# A nanobody against a GreA/GreB-family protein

The surface covered by this nanobody joins β-strands, short helices and loops, with hydrophobic side chains lying among acidic ones. It belongs to a transcription elongation factor GreA/GreB C-terminal domain-containing protein from Gammaproteobacteria.

Target sequence: MYRKKQLREIDRRIRYLVKRLEVVKAVDKKPADQSRIFFGAWVELEDLDAGGIEVYRLVGADEIDIDRGWISVDSPMAKALLKKQEGDEVIVSRPKGETCFEVSRVSYDPF

Starting nanobody: QVQLVETGGGLVQAGGSLRLSCVASGGTDSIFSMGWFRQAPGKERDFVAGILAVDGTTYYQDSVKGRFTISRDNAKNTVYLQMNSLKPEDTAVYYCKARLKRENRYSPPESVWGRGTLVTVSS

Nothing here is measured in a laboratory: every structure is predicted, and every outcome is judged by computation. Numbering runs sequentially along each chain rather than following an antibody scheme. Each candidate carries one binder mutation and is compared with the parent, the best design so far.

## CDR2 and CDR3

The first candidate, D55S in CDR2, is a far poorer predicted binder. Binder Asp55 hydrogen-bonds to the backbone of target Met77, and with serine the model cannot place the nanobody reliably. Met77 lies in a helix, where an exposed backbone NH would suit a carboxylate. Serine, shorter and uncharged, is probably a weak substitute.

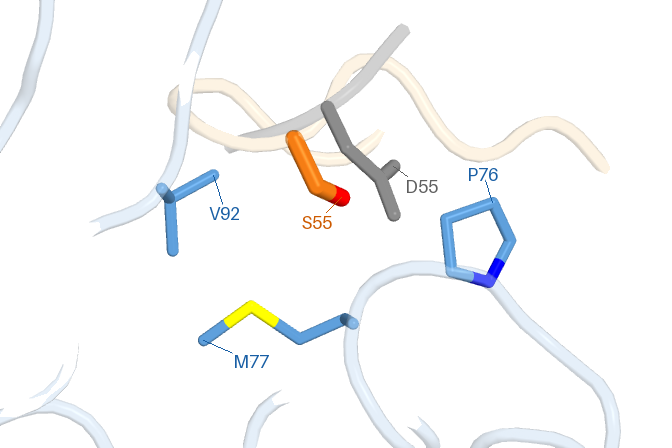
D55S beside target Pro76, Met77 and Val92, with the old side chain gray, the new one orange and target residues blue. In every panel, a dashed line is a polar contact in that particular model; the text follows the consensus of the predictions, so the two can differ.

Next door, V54D ranks far worse. Binder Val54 packs against target Tyr56, Met77 and Phe101, and its backbone hydrogen-bonds to Arg94. Aspartate yields no dependable complex, plausibly because burying a charge among these hydrophobic groups is costly.

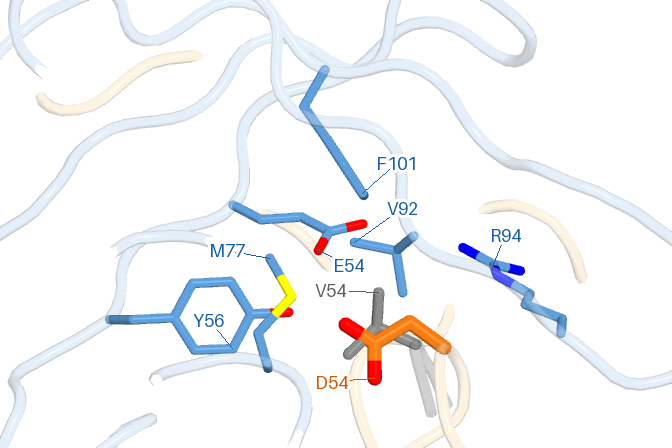
V54D, overlaid on the parent's pose, with target Tyr56, Met77, Arg94 and Phe101.

P109R, in CDR3, leaves the ranking about level. Proline rests on target Tyr16, whereas arginine only brushes target Val55 and Arg68. The Tyr16 contact seems dispensable, but the replacement offers no advantage, so the starting design remains the parent.

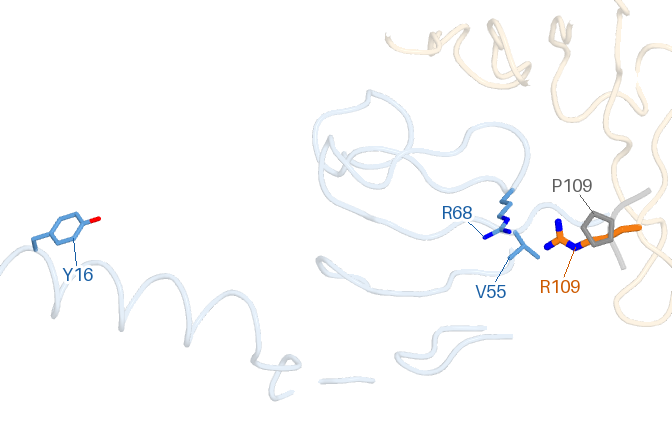
P109R with target Tyr16, Val55 and Arg68.

## Around target Tyr56

With F32Y in CDR1, the modelled interface deteriorates sharply. Binder Phe32 lies against target Glu54, Tyr56 and Gly69. Tyrosine adds only a hydroxyl, yet the binding geometry becomes uncertain. The ring's edge may have neither room nor a partner for a polar group.

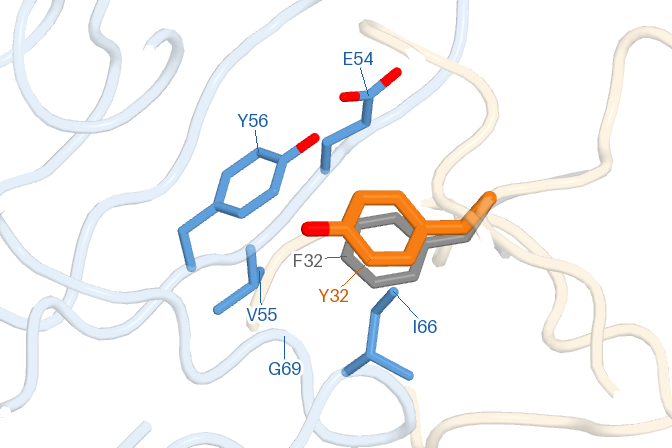
F32Y, overlaid on the parent's pose, with target Glu54, Tyr56 and Gly69.

V54L is expected to hurt greatly. Leucine preserves the hydrophobic character of binder Val54, but no convincing arrangement replaces valine's packing on target Tyr56, Met77 and Phe101. Shape evidently matters too: leucine is longer and branches farther from the backbone.

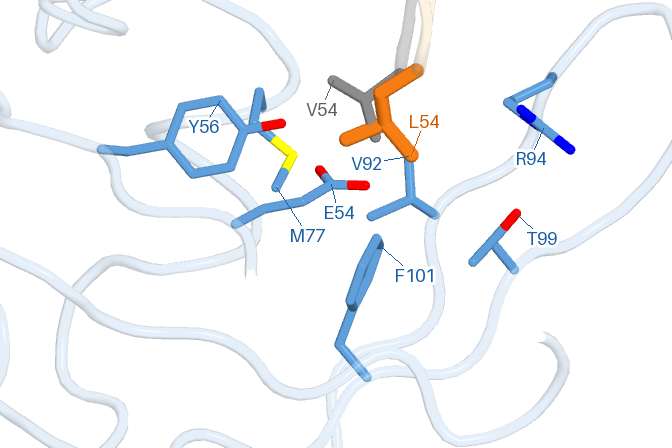
V54L with target Tyr56, Met77, Val92 and Phe101.

V54Y also ranks far below the parent. An aromatic ring might in principle stack with target Tyr56 or Phe101, but the model finds no secure placement. The space that holds valine may be too small for it.

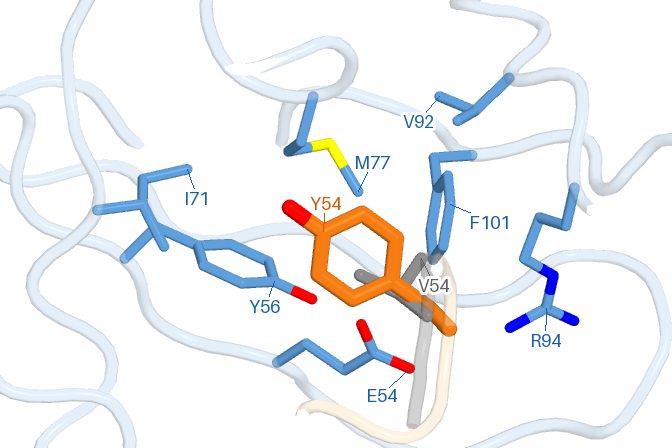
V54Y with target Tyr56, Ile71, Met77 and Phe101.

Back in CDR1, F32H gives a much poorer predicted binder, again without a well-defined complex. Histidine is smaller and more polar than the phenylalanine that covers target Tyr56 and Gly69. Together with F32Y, this suggests that the site prefers a wholly nonpolar ring.

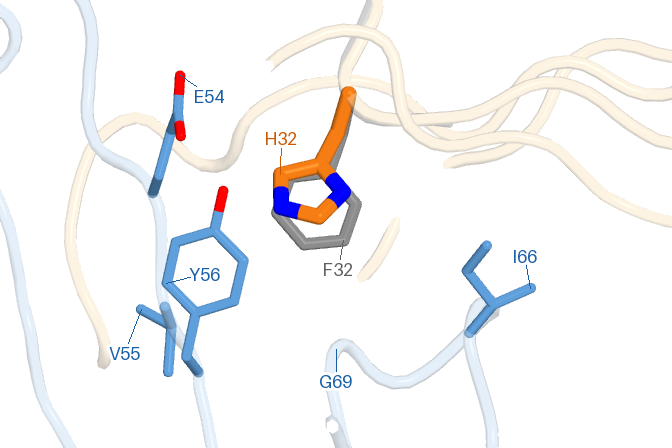
F32H, overlaid on the parent's pose, with target Glu54, Tyr56 and Gly69.

## Around target Ile66 and Asp67

G50R, in CDR2, ranks far worse. Binder Gly50 makes only marginal contact with target Ile66. Although target Asp65 and Asp67 are nearby, arginine produces no trustworthy model, perhaps because its side chain has nowhere to go.

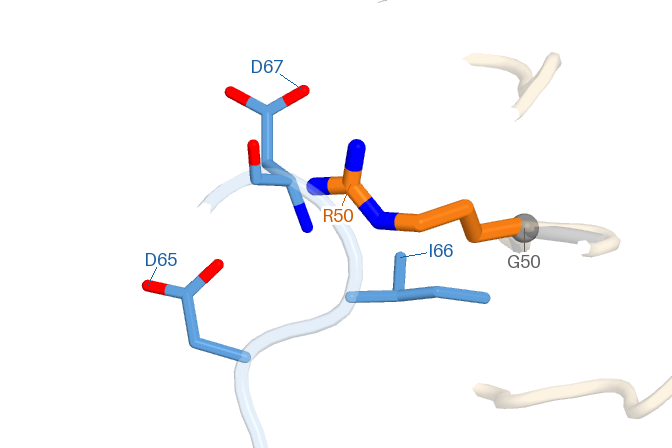
G50R, overlaid on the parent's pose, with target Asp65, Ile66 and Asp67.

With T57S, also in CDR2, the modelled interface improves. Threonine grazes target Ile66 and Pro76; serine does the same and also brushes Ser75. The clearer changes are nearby: binder Asp55 gains packing on target Pro76 and Met77, while binder Val54 loses its backbone hydrogen bond to Arg94. Removing a methyl group may let the loop settle differently. This candidate becomes the parent.

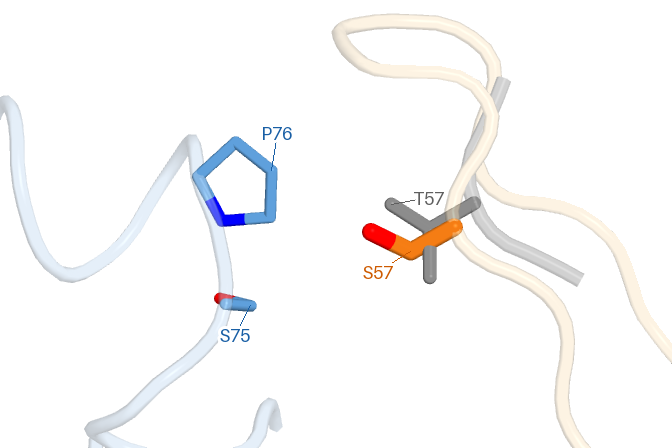
T57S with target Ser75 and Pro76.

On this new parent, G50I is expected to hurt severely. Isoleucine looks like a natural partner for target Ile66, which glycine scarcely reaches, but the complex can no longer be modelled with confidence. Since charged and hydrophobic replacements fare alike, bulk is the likelier problem.

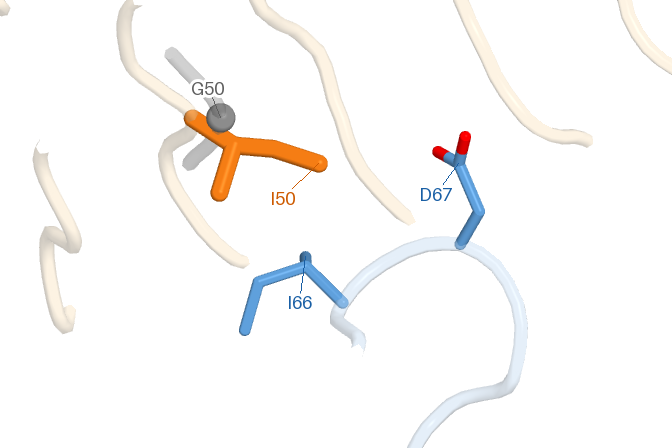
G50I with target Ile66 and Asp67.

S33T, in CDR1, makes a better predicted binder. Serine only skims target Ile66 and Asp67, whereas threonine packs on Ile66, presumably through its extra methyl group. Other contacts shift too. Binder Phe47 reaches Ile66, binder Lys101 packs on target Gly52, and binder Arg105 hydrogen-bonds to the backbone of target Ser104, although Asp55 gives up its recent packing. The mutation is carried forward alongside T57S.

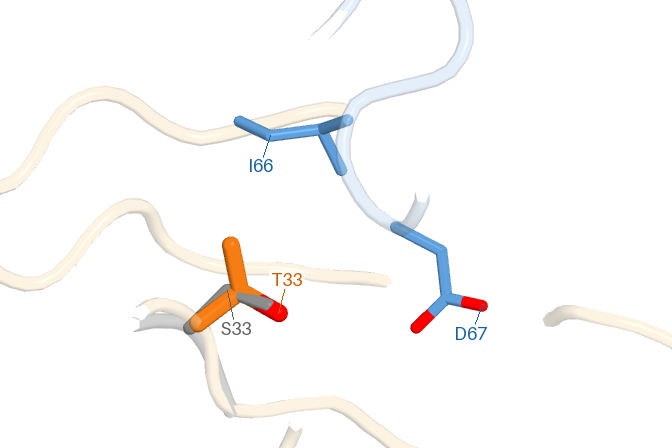
S33T with target Ile66 and Asp67, the old binder overlaid on the new pose.

The candidate with G50W ranks much worse. The largest side chain replaces glycine beside target Ile66, and the nanobody's position becomes unreliable. Like arginine and isoleucine, tryptophan probably overfills the space.

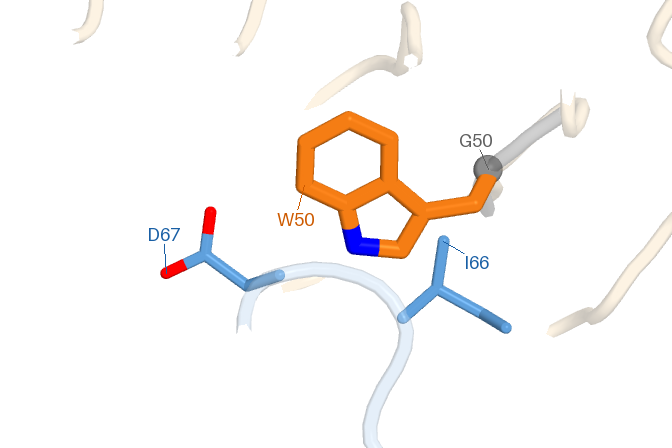
G50W with target Ile66 and Asp67.

R99Y, in CDR3, makes the modelled interface deteriorate greatly. Binder Arg99 packs on target Asp67 and hydrogen-bonds to its backbone. Tyrosine also packs on and hydrogen-bonds to Asp67, and it adds contact with Ile66. However, binder Leu52 loses its packing on target Tyr56 and Ile66, and Phe32 loses Gly69. A locally attractive ring thus appears to disturb the central packing, while also removing a positive charge from an acidic neighborhood.

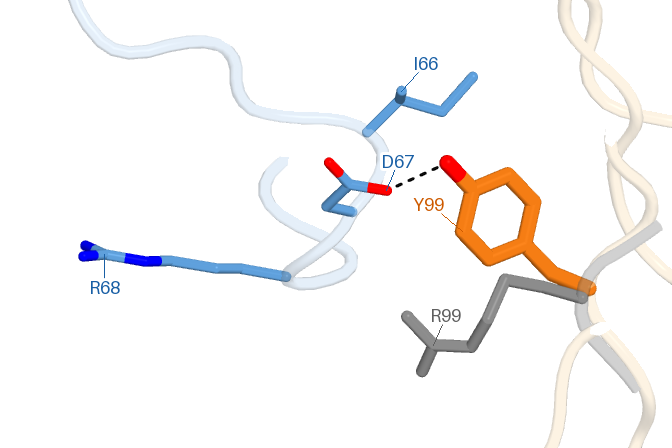
R99Y with target Ile66, Asp67 and Arg68.

## Along CDR2

A53L is a poorer predicted binder. Alanine hardly meets target Arg94. With leucine, the backbone hydrogen-bonds to that residue and binder Asp55 regains packing on target Pro76, though the larger side chain finds nothing to pack against. These contacts do not explain the decline.

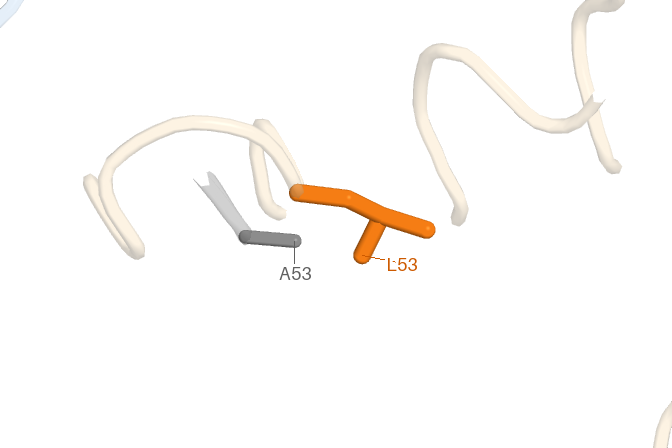
A53L, with no target residue close enough to be drawn.

Y59E ranks better. Binder Tyr59 packs on target Ile64 and Ile66; glutamate retains both contacts and adds a hydrogen bond to the Ile66 backbone. Binder Asp55 again packs on target Pro76 and Met77, while Phe47 loses contact with Ile66. The new hydrogen bond and packing may outweigh the repulsion expected between glutamate and nearby target Asp65. The mutation joins the parent.

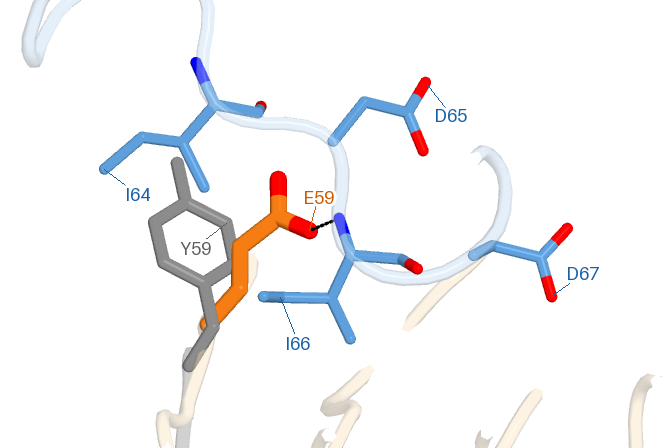
Y59E with target Ile64, Asp65, Ile66 and Asp67.

Tried on this parent, V54Y ranks worse, though less drastically than before. Binder Val54 now packs on target Met77, Val92 and Phe101. Tyrosine keeps Met77 and Phe101, loses Val92, adds Tyr56 and Thr99, and hydrogen-bonds to Asp47. Meanwhile, target Glu54 exchanges its salt bridge with binder Lys101 for bridges with Arg99 and Arg102, and binder Asn74 loses contact with target Lys96. Accommodating the ring seems to force a rearrangement that its extra contacts do not repay.

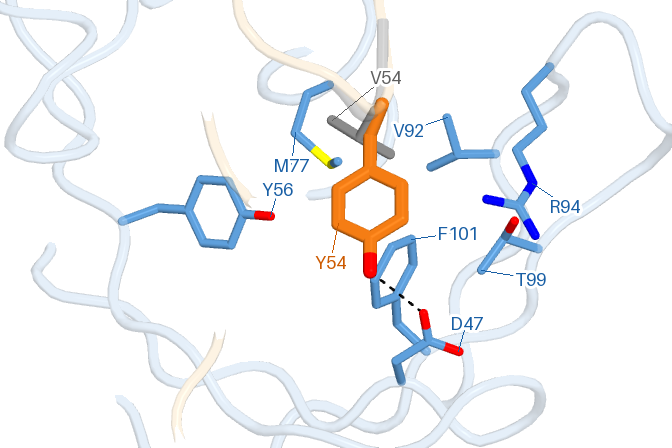
V54Y with target Asp47, Tyr56, Met77, Val92, Thr99 and Phe101.

## The whole interface

The best design combines S33T, T57S and Y59E. It ranks far better than the starting nanobody, and its interface is predicted with confidence.

Final nanobody: QVQLVETGGGLVQAGGSLRLSCVASGGTDSIFTMGWFRQAPGKERDFVAGILAVDGSTEYQDSVKGRFTISRDNAKNTVYLQMNSLKPEDTAVYYCKARLKRENRYSPPESVWGRGTLVTVSS

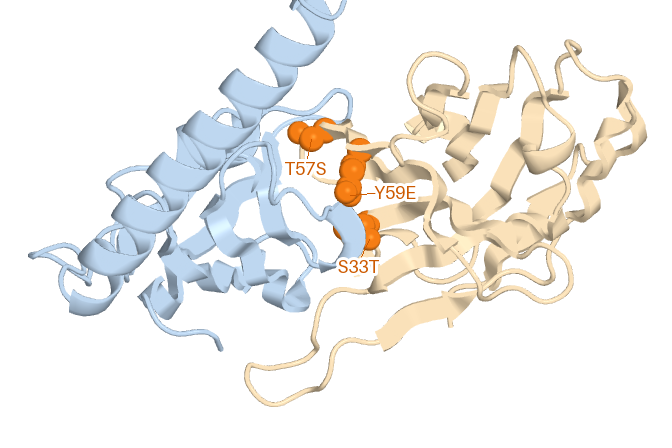
The final complex, with the target pale blue, the binder pale orange and side chains that differ from the start shown as orange spheres.

The predictions favor a closely fitted hydrophobic center. Binder position 32 suits phenylalanine against target Tyr56 and Gly69, and position 54 suits compact valine against Met77, Val92 and Phe101. Leu52, never varied here, spans target Tyr56 and Ile66, while threonine at position 33 adds packing on Ile66.

Around this center, the models favor carboxylates that hydrogen-bond to the target backbone: Asp55 at Met77 and Glu59 at Ile66. Small serine is preferred to threonine at binder position 57. CDR3 supplies positive charges for the target's acids, with Lys97 and Arg99 meeting Asp67, Lys101 meeting Asp47 and Glu54, and Arg105 meeting Glu44. Of these four, only Arg99 is tested by mutation.

The predictions argue against bulky replacements for binder Gly50 or Ala53, polar rings at position 32, larger or charged residues at 54, serine at 55 and tyrosine at 99. On this surface, small adjustments beside the central contacts are expected to help more than large side chains added to reach new ones.